Researcher: The target is neocarzinostatin: MFRRSIPFGAMLAGLTAVGLFGGAPAQAASVSVSQSGAVAAGQSISVSVSGLAPDLASVAVGQCKAQISGPADCNLGGSLLGTADDQGNWYPGSVTLVGSVGGVDCTAFAGACVIAVTSLTDPNNILASVPLSFG

The starting nanobody, numbered sequentially, is: QVQLQESGGGLVQAGGSLRLSCKASGIIPIFDATTWYRQAPGKERELVALILSGGSTYTVDSVKGRFTISRDNVQNTVYLEMNNLKPEDTAVYYCNAFSASLDRDYWGQGTQVTVSS

Predicted starting complex, target first:
């Protein structure tokens, strides 16, 4: 529950206003795909990415299991690589979906697998993702 | 057991070209990614280029347009074609191949590239 913040002169009686500076990061990258629901193994879906740092190099996108801790958690071989343009956009083309990734059955439930965007220099930092629903 | 062997390094004048090879031998798994790294004396190893088994490639900006990575699946060899070489390209070049099914990577021994001015 919020208490109303008071001007700085009264802050010594109250408390830090630090806890009121809120919000998750608003400017996270986003990924769009041509289809995320009712997809199938072998289907190709187009991918576009926005909100990347301008000219961000070493960007990758691919199908991964929802929990990503290493490269074996993604369909690395079927992933796409590139560099964001000077507007922070990236249009890498299409990803061909597979039925399982990293030992996870992507058809087991909605969101078991995702399309994830990472940097090759910081691959555990997921820049954007969109869940897939097979079936 | 898989072994990777780099070859094709050497001494070349600035502006020259070399083609490095990374040949896999033994019982070769499916490699999902093959990467060329380089390490100059006193510096950290850095990524140069990589190729994914689906054919997608990436090359770092400092060598983009000059270096090209490619793969020959019949020869089990990944190449790094290096054109318009500069003294700052002098380094030991290493190949790394990663297998997702084995969750394991493999390294070659490295090949020296020296670019004289």
């Amino acid at each position: 529950m919020f208490r109303r913040s008071i001007p700085f002169g009264a802050m010594l009686a109250g408390l830090t206003a630090v806890g009121l500076f809120g919000g998750a990061p608003a400017q996270a990258a986003s990924v769009s795909v041509s289809q995320s629901g009712a997809v199938a193994a072998g289907q190709s879906i187009s991918v576009s990415v926005s909100g990347l740092a301008p000219d961000l190099a070493s960007v990758a996108v691919g199908q991964c299991k929802a929990q990503i801790s290493g490269p074996a958690d993604c369909n690395l071989g079927g992933s796409l690589l590139g560099t964001a343009d000077d507007q922070g956009n990236w249009y890498p083309g299409s990803v061909t979906l597979v039925g399982s990734v990293g030992g996870v059955d992507c058809t087991a439930f909605a969101g078991a697998c995702v399309i994830a965007v990472t940097s090759l220099t910081d691959p555990n930092n997921i820049l954007a993702s969109v869940p897939l629903s097979f079936g | 057991q898989v072994q990777l062997q780099e070859s094709g390094g050497g001494l070349v004048q600035a502006g020259g070209s070399l083609r490095l090879s990374c040949k896999a031998s033994g019982i070769i798994p499916i490699f999902d990614a093959t990467t060329w790294y380089r390490q100059a004396p006193g510096k950290e190893r850095e990524l140069v280029a990589l190729i994914l088994s689906g054919g997608s490639t990436y090359t770092v900006d400092s060598v983009k347009g000059r270096f090209t990575i490619s793969r020959d699946n019949v020869q089990n060899t990944v190449y790094l074609e290096m054109n318009n070489l500069k003294p700052e390209d002098t380094a030991v070049y290493y190949c790394n191949a990663f297998s997702a099914s084995l969750d394991r990577d493999y390294w070659g021994q490295g090949t020296q590239v020296t670019v004289s001015s």

Modeller: All structures and binding changes here are computed predictions, not laboratory measurements.

Researcher: The binder's Leu50, in CDR2, rests against target Leu81. Is predicted binding preserved, improved, or reduced following Leu50 to Met?

Modeller: Improved, so this becomes the parent. Met50 keeps target Leu81 and adds Leu120, although binder Ser56 stops packing against Leu81. The longer, flexible side chain probably bridges the two leucines.

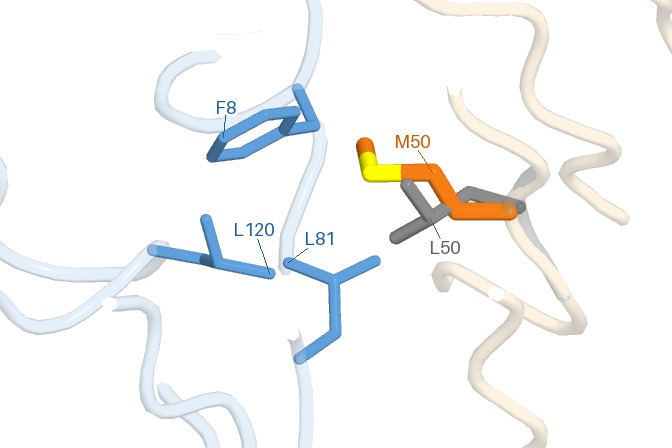
Leu50 (gray, overlaid on the new pose) to Met (orange), with target Phe8, Leu81 and Leu120 (blue). These views use one predicted model apiece and draw its polar contacts as dashes; the discussion ignores those that don't recur across predictions.

Researcher: Binder Asp105, in CDR3, has no steady target contact. Label Asp105 to Val as a predicted gain, loss, or neutral change.

Modeller: A loss. Valine finds no steady contact either, and the binder shifts. The contacts don't explain this result.

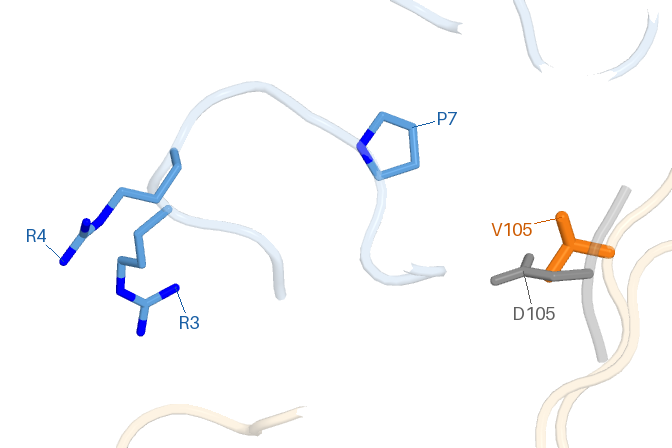
Asp105 to Val, with target Arg3, Arg4 and Pro7.

Researcher: Binder Leu52, in CDR2, sits against target Leu76, Gly77, Ser79 and Leu81. By your best estimate, does Leu52 to Arg strengthen, weaken or preserve binding?

Modeller: Weakens it greatly, by this estimate. No reliable pose emerges. A long, charged side chain likely suits this largely nonpolar patch poorly.

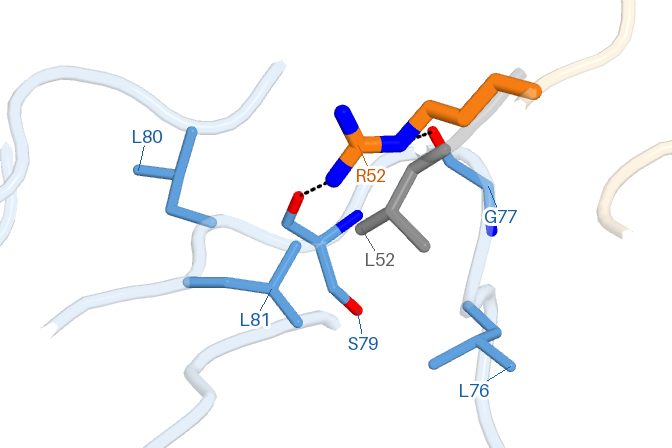
Leu52 to Arg, with target Leu76, Gly77, Ser79 and Leu81.

Researcher: Binder Tyr58, in CDR2, hydrogen-bonds to target Ser58 and touches Leu81, while binder Asn96, in CDR3, has no steady contact. What happens to predicted binding following Tyr58 to Trp plus Asn96 to Trp?

Modeller: It is reduced. In a shifted pose, Trp58 touches target Ser58, Leu81 and Leu120 without the hydrogen bonds, and Trp96 finds no steady partner. Added bulk at either position could be responsible.

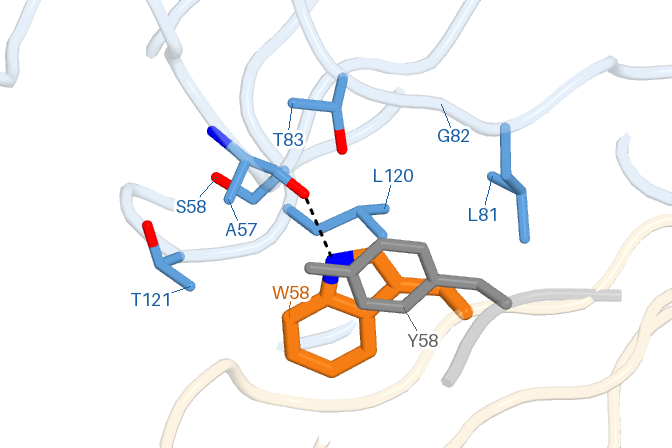
Tyr58 to Trp, with target Ser58, Leu81 and Leu120.

Researcher: Binder Ala33, in CDR1, touches target Leu76, and binder Phe98, in CDR3, touches target Pro71 and Leu76. Is Ala33 to Leu with Phe98 to Met a gain, loss, or neutral?

Modeller: A large predicted loss. Leu33 only grazes target Leu76, and Met98 keeps just Pro71. The binder moves, making new contacts with target Ala57 and Pro71 but losing those of Met50 with target Leu81 and a Tyr58 hydrogen bond. Either mutation may spoil the fit around Leu76.

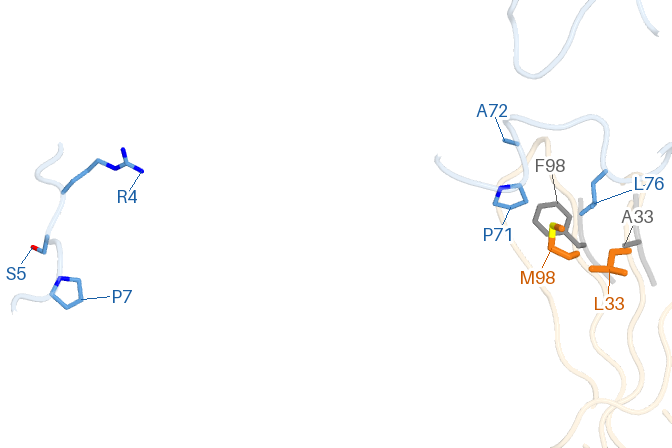
Ala33 to Leu and Phe98 to Met, with target Pro71, Ala72 and Leu76.

Researcher: Binder Tyr58 hydrogen-bonds to target Ser58, and binder Asp103, in CDR3, touches target Ala72. What is your estimate for Tyr58 to Phe with Asp103 to Arg?

Modeller: Much weaker predicted binding, with no dependable pose. The design removes a hydroxyl and reverses a charge, and their effects can't be separated.

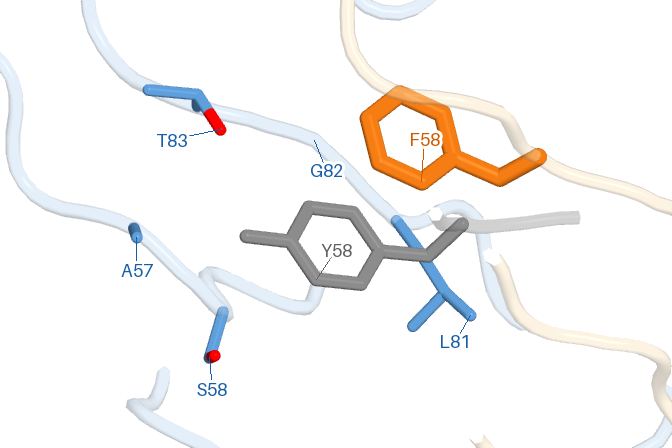
Tyr58 to Phe, with target Ser58 and Leu81.

Researcher: Is binding preserved, improved, or reduced following Tyr58 to Leu alone, replacing the ring that lies against target Ser58 and Leu81?

Modeller: Improved in the prediction, so Leu58 joins Met50 in the parent. The pose shifts, and leucine touches both target residues without hydrogen bonds. Those bonds appear dispensable, and a smaller aliphatic group may settle better beside Leu81.

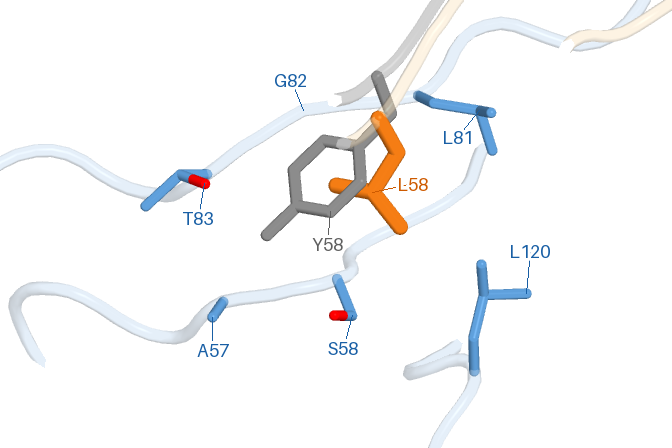
Tyr58 to Leu, with target Ser58, Leu81 and Gly82.

Researcher: Binder Leu52 contacts target Leu76, Gly77, Ser79 and Leu81. How would you label Leu52 to Ile?

Modeller: A large predicted loss. The binder moves, Ile52 loses target Gly77, and binder Ser56 loses target Leu80. Isoleucine matches leucine in size but branches nearer the backbone, so shape seems to matter here.

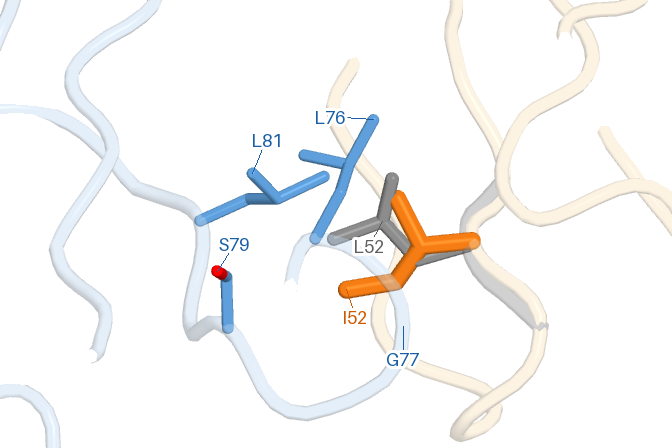
Leu52 to Ile, overlaid on the new pose, with target Leu76, Gly77, Ser79 and Leu81.

Researcher: Binder Leu58 touches target Ser58 and Leu81. Would you expect Leu58 to Val to strengthen, weaken or preserve binding?

Modeller: It roughly preserves it, by this estimate, and the parent keeps leucine. Valine reaches the same residues, suggesting some latitude in aliphatic size.

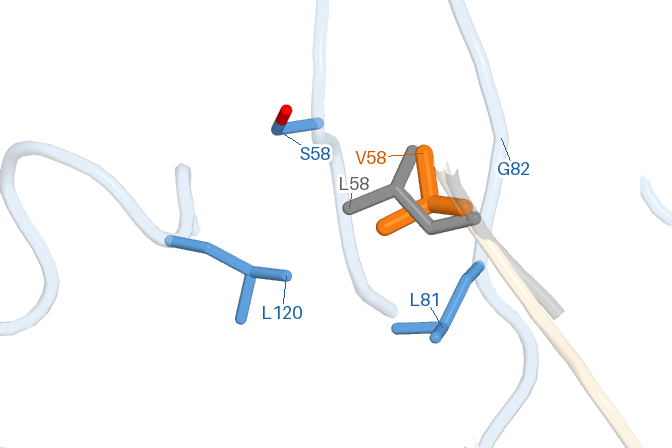
Leu58 to Val, with target Ser58 and Leu81.

Researcher: How does binding fare following Leu52 to Phe, where leucine spans target Leu76, Gly77, Ser79 and Leu81?

Modeller: It is predicted to fall sharply, and the binder can't be placed with confidence. The rigid ring is probably too bulky, despite being hydrophobic.

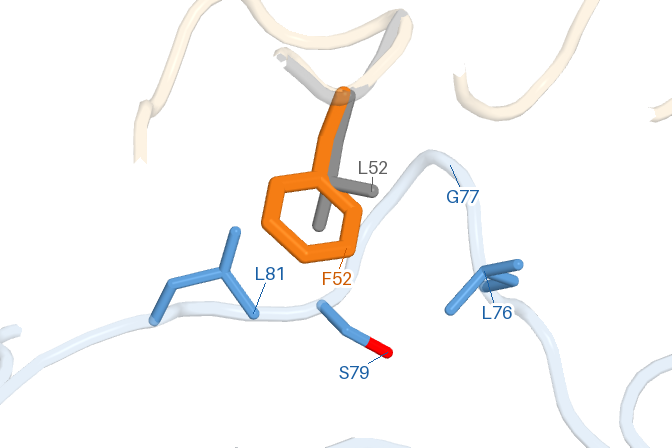
Leu52 to Phe, overlaid on the parent's pose, with target Leu76, Gly77, Ser79 and Leu81.

Researcher: Binder Ser56, in CDR2, touches target Leu80 and hydrogen-bonds to the backbone of Leu81. Is Ser56 to Leu a gain, loss, or neutral?

Modeller: A large predicted loss, leaving no trustworthy pose. Leucine lacks the hydroxyl and may crowd the target's strand.

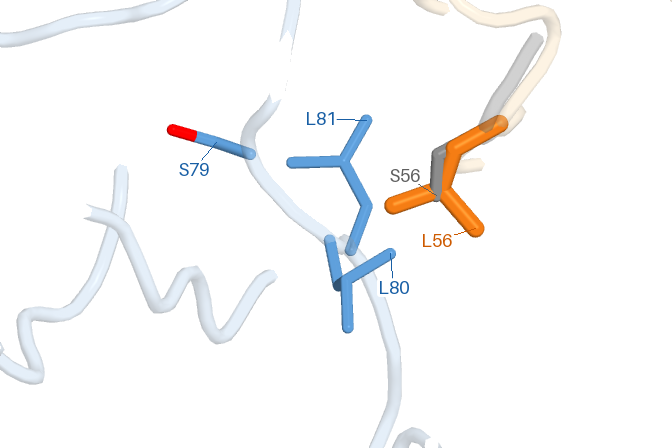
Ser56 to Leu, overlaid on the parent's pose, with target Ser79, Leu80 and Leu81.

Researcher: Binder Gly54, in CDR2, shares a backbone hydrogen bond with target Gly77, and binder Leu58 touches target Ser58 and Leu81. Could you estimate the effect of Gly54 to Ser with Leu58 to Met?

Modeller: Binding weakens greatly, by this estimate. Ser54 loses the bond and only brushes target Gly77 and Ser79, while Met58 keeps leucine's partners. The shifted binder also sheds contacts with target Ala72, Leu80 and Leu81. The lost bond may contribute, but neither mutation is isolated.

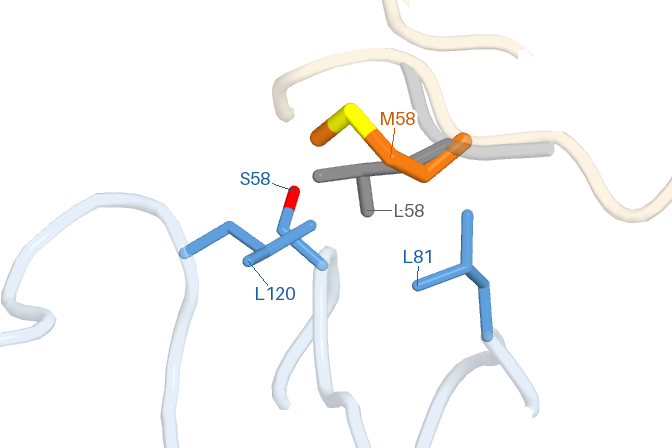
Leu58 to Met, overlaid on the new pose, with target Ser58, Leu81 and Leu120.

Researcher: Binder Asp32, in CDR1, skims target Leu76 and Gly77. Is predicted binding preserved, improved, or reduced following Asp32 to Ile?

Modeller: Greatly reduced. Ile32 packs against target Leu76, but binder Ala33 and Phe98 both lose that residue, and binder Ser56 loses target Leu80. One firmer contact seems to displace several others.

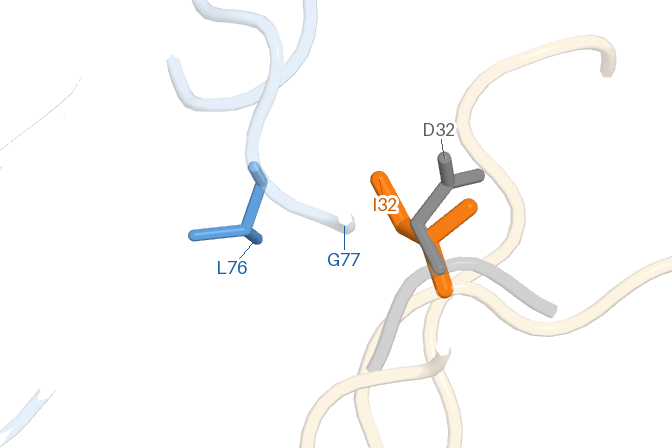
Asp32 to Ile, with target Leu76 and Gly77.

Researcher: Binder Ala100, in CDR3, just reaches target Ala72. Label Ala100 to Phe as gain, loss, or neutral.

Modeller: A large predicted loss. No convincing pose forms, perhaps because the ring needs more room than this spot offers.

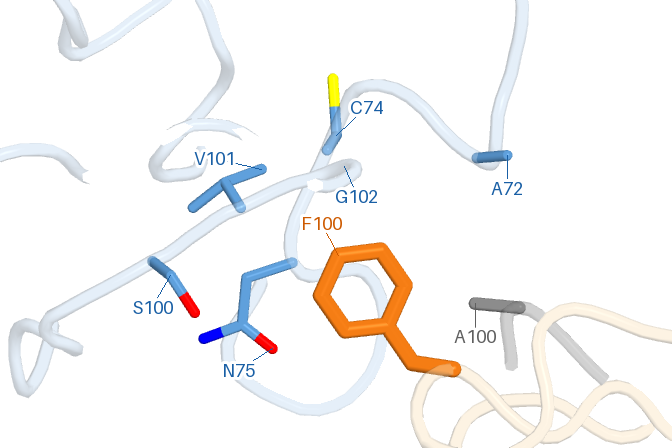
Ala100 to Phe, with target Ala72, Cys74 and Asn75.

Researcher: Binder Thr57, in CDR2, grazes target Leu81, as Ala100 does target Ala72. Does Thr57 to Ile with Ala100 to Val strengthen, weaken or preserve binding?

Modeller: Strengthens, by this estimate, and both enter the parent. Ile57 still only grazes Leu81, but Val100 packs against target Ala72 and Leu76, and binder Asp32 now settles against Leu76. Valine plausibly fills a small gap, though either mutation could supply the gain.

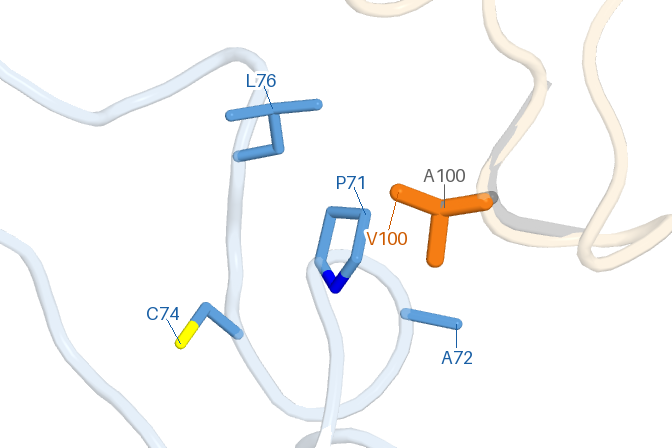
Ala100 to Val, with target Pro71, Ala72 and Leu76.

Researcher: Binder Gly54 has its backbone bond to target Gly77. Is predicted binding preserved, improved, or reduced following Gly54 to Phe?

Modeller: Reduced. Phe54 keeps the bond and adds packing against target Gly77 and Gly78, so the contacts don't explain it. The loop may favor glycine's backbone freedom.

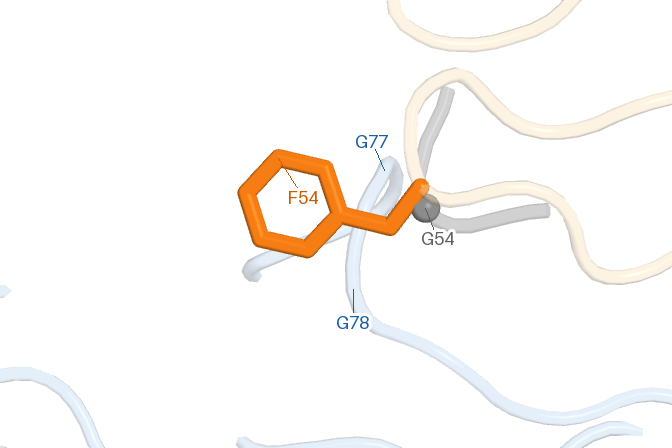
Gly54 to Phe, with target Gly77 and Gly78.

Researcher: Which design is best overall?

Modeller: The one combining Leu50 to Met, Thr57 to Ile, Tyr58 to Leu and Ala100 to Val. It is predicted to bind far better than the start, with a confidently modelled interface: QVQLQESGGGLVQAGGSLRLSCKASGIIPIFDATTWYRQAPGKERELVAMILSGGSILTVDSVKGRFTISRDNVQNTVYLEMNNLKPEDTAVYYCNAFSVSLDRDYWGQGTQVTVSS

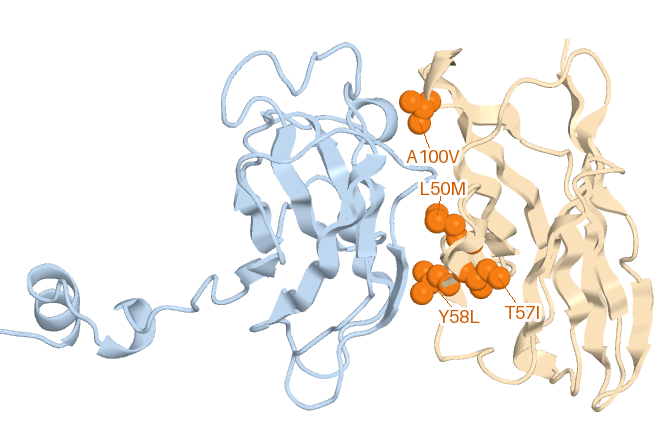
The final complex, with the target pale blue, the binder pale orange and the mutated side chains as orange spheres.

Researcher: What does this target want from a binder?

Modeller: The predictions favor closely fitted nonpolar side chains around target Leu76 and Leu81. On the binder, that means leucine at 52 between them, methionine at 50 reaching target Leu120, and leucine or valine at 58. Small Gly54 and Ser56 supply hydrogen bonds to the target's backbone. Binder Asp32, Ala33 and Val100 cover target Leu76, while binder Phe98, Val100 and Asp103 meet the helical patch at target Pro71 and Ala72.

They disfavor charge, a ring or even altered branching at 52, bulky groups at 54, 56 and 100, and isoleucine at 32. Extra hydrophobic surface seems to help only where it fits alongside the existing contacts.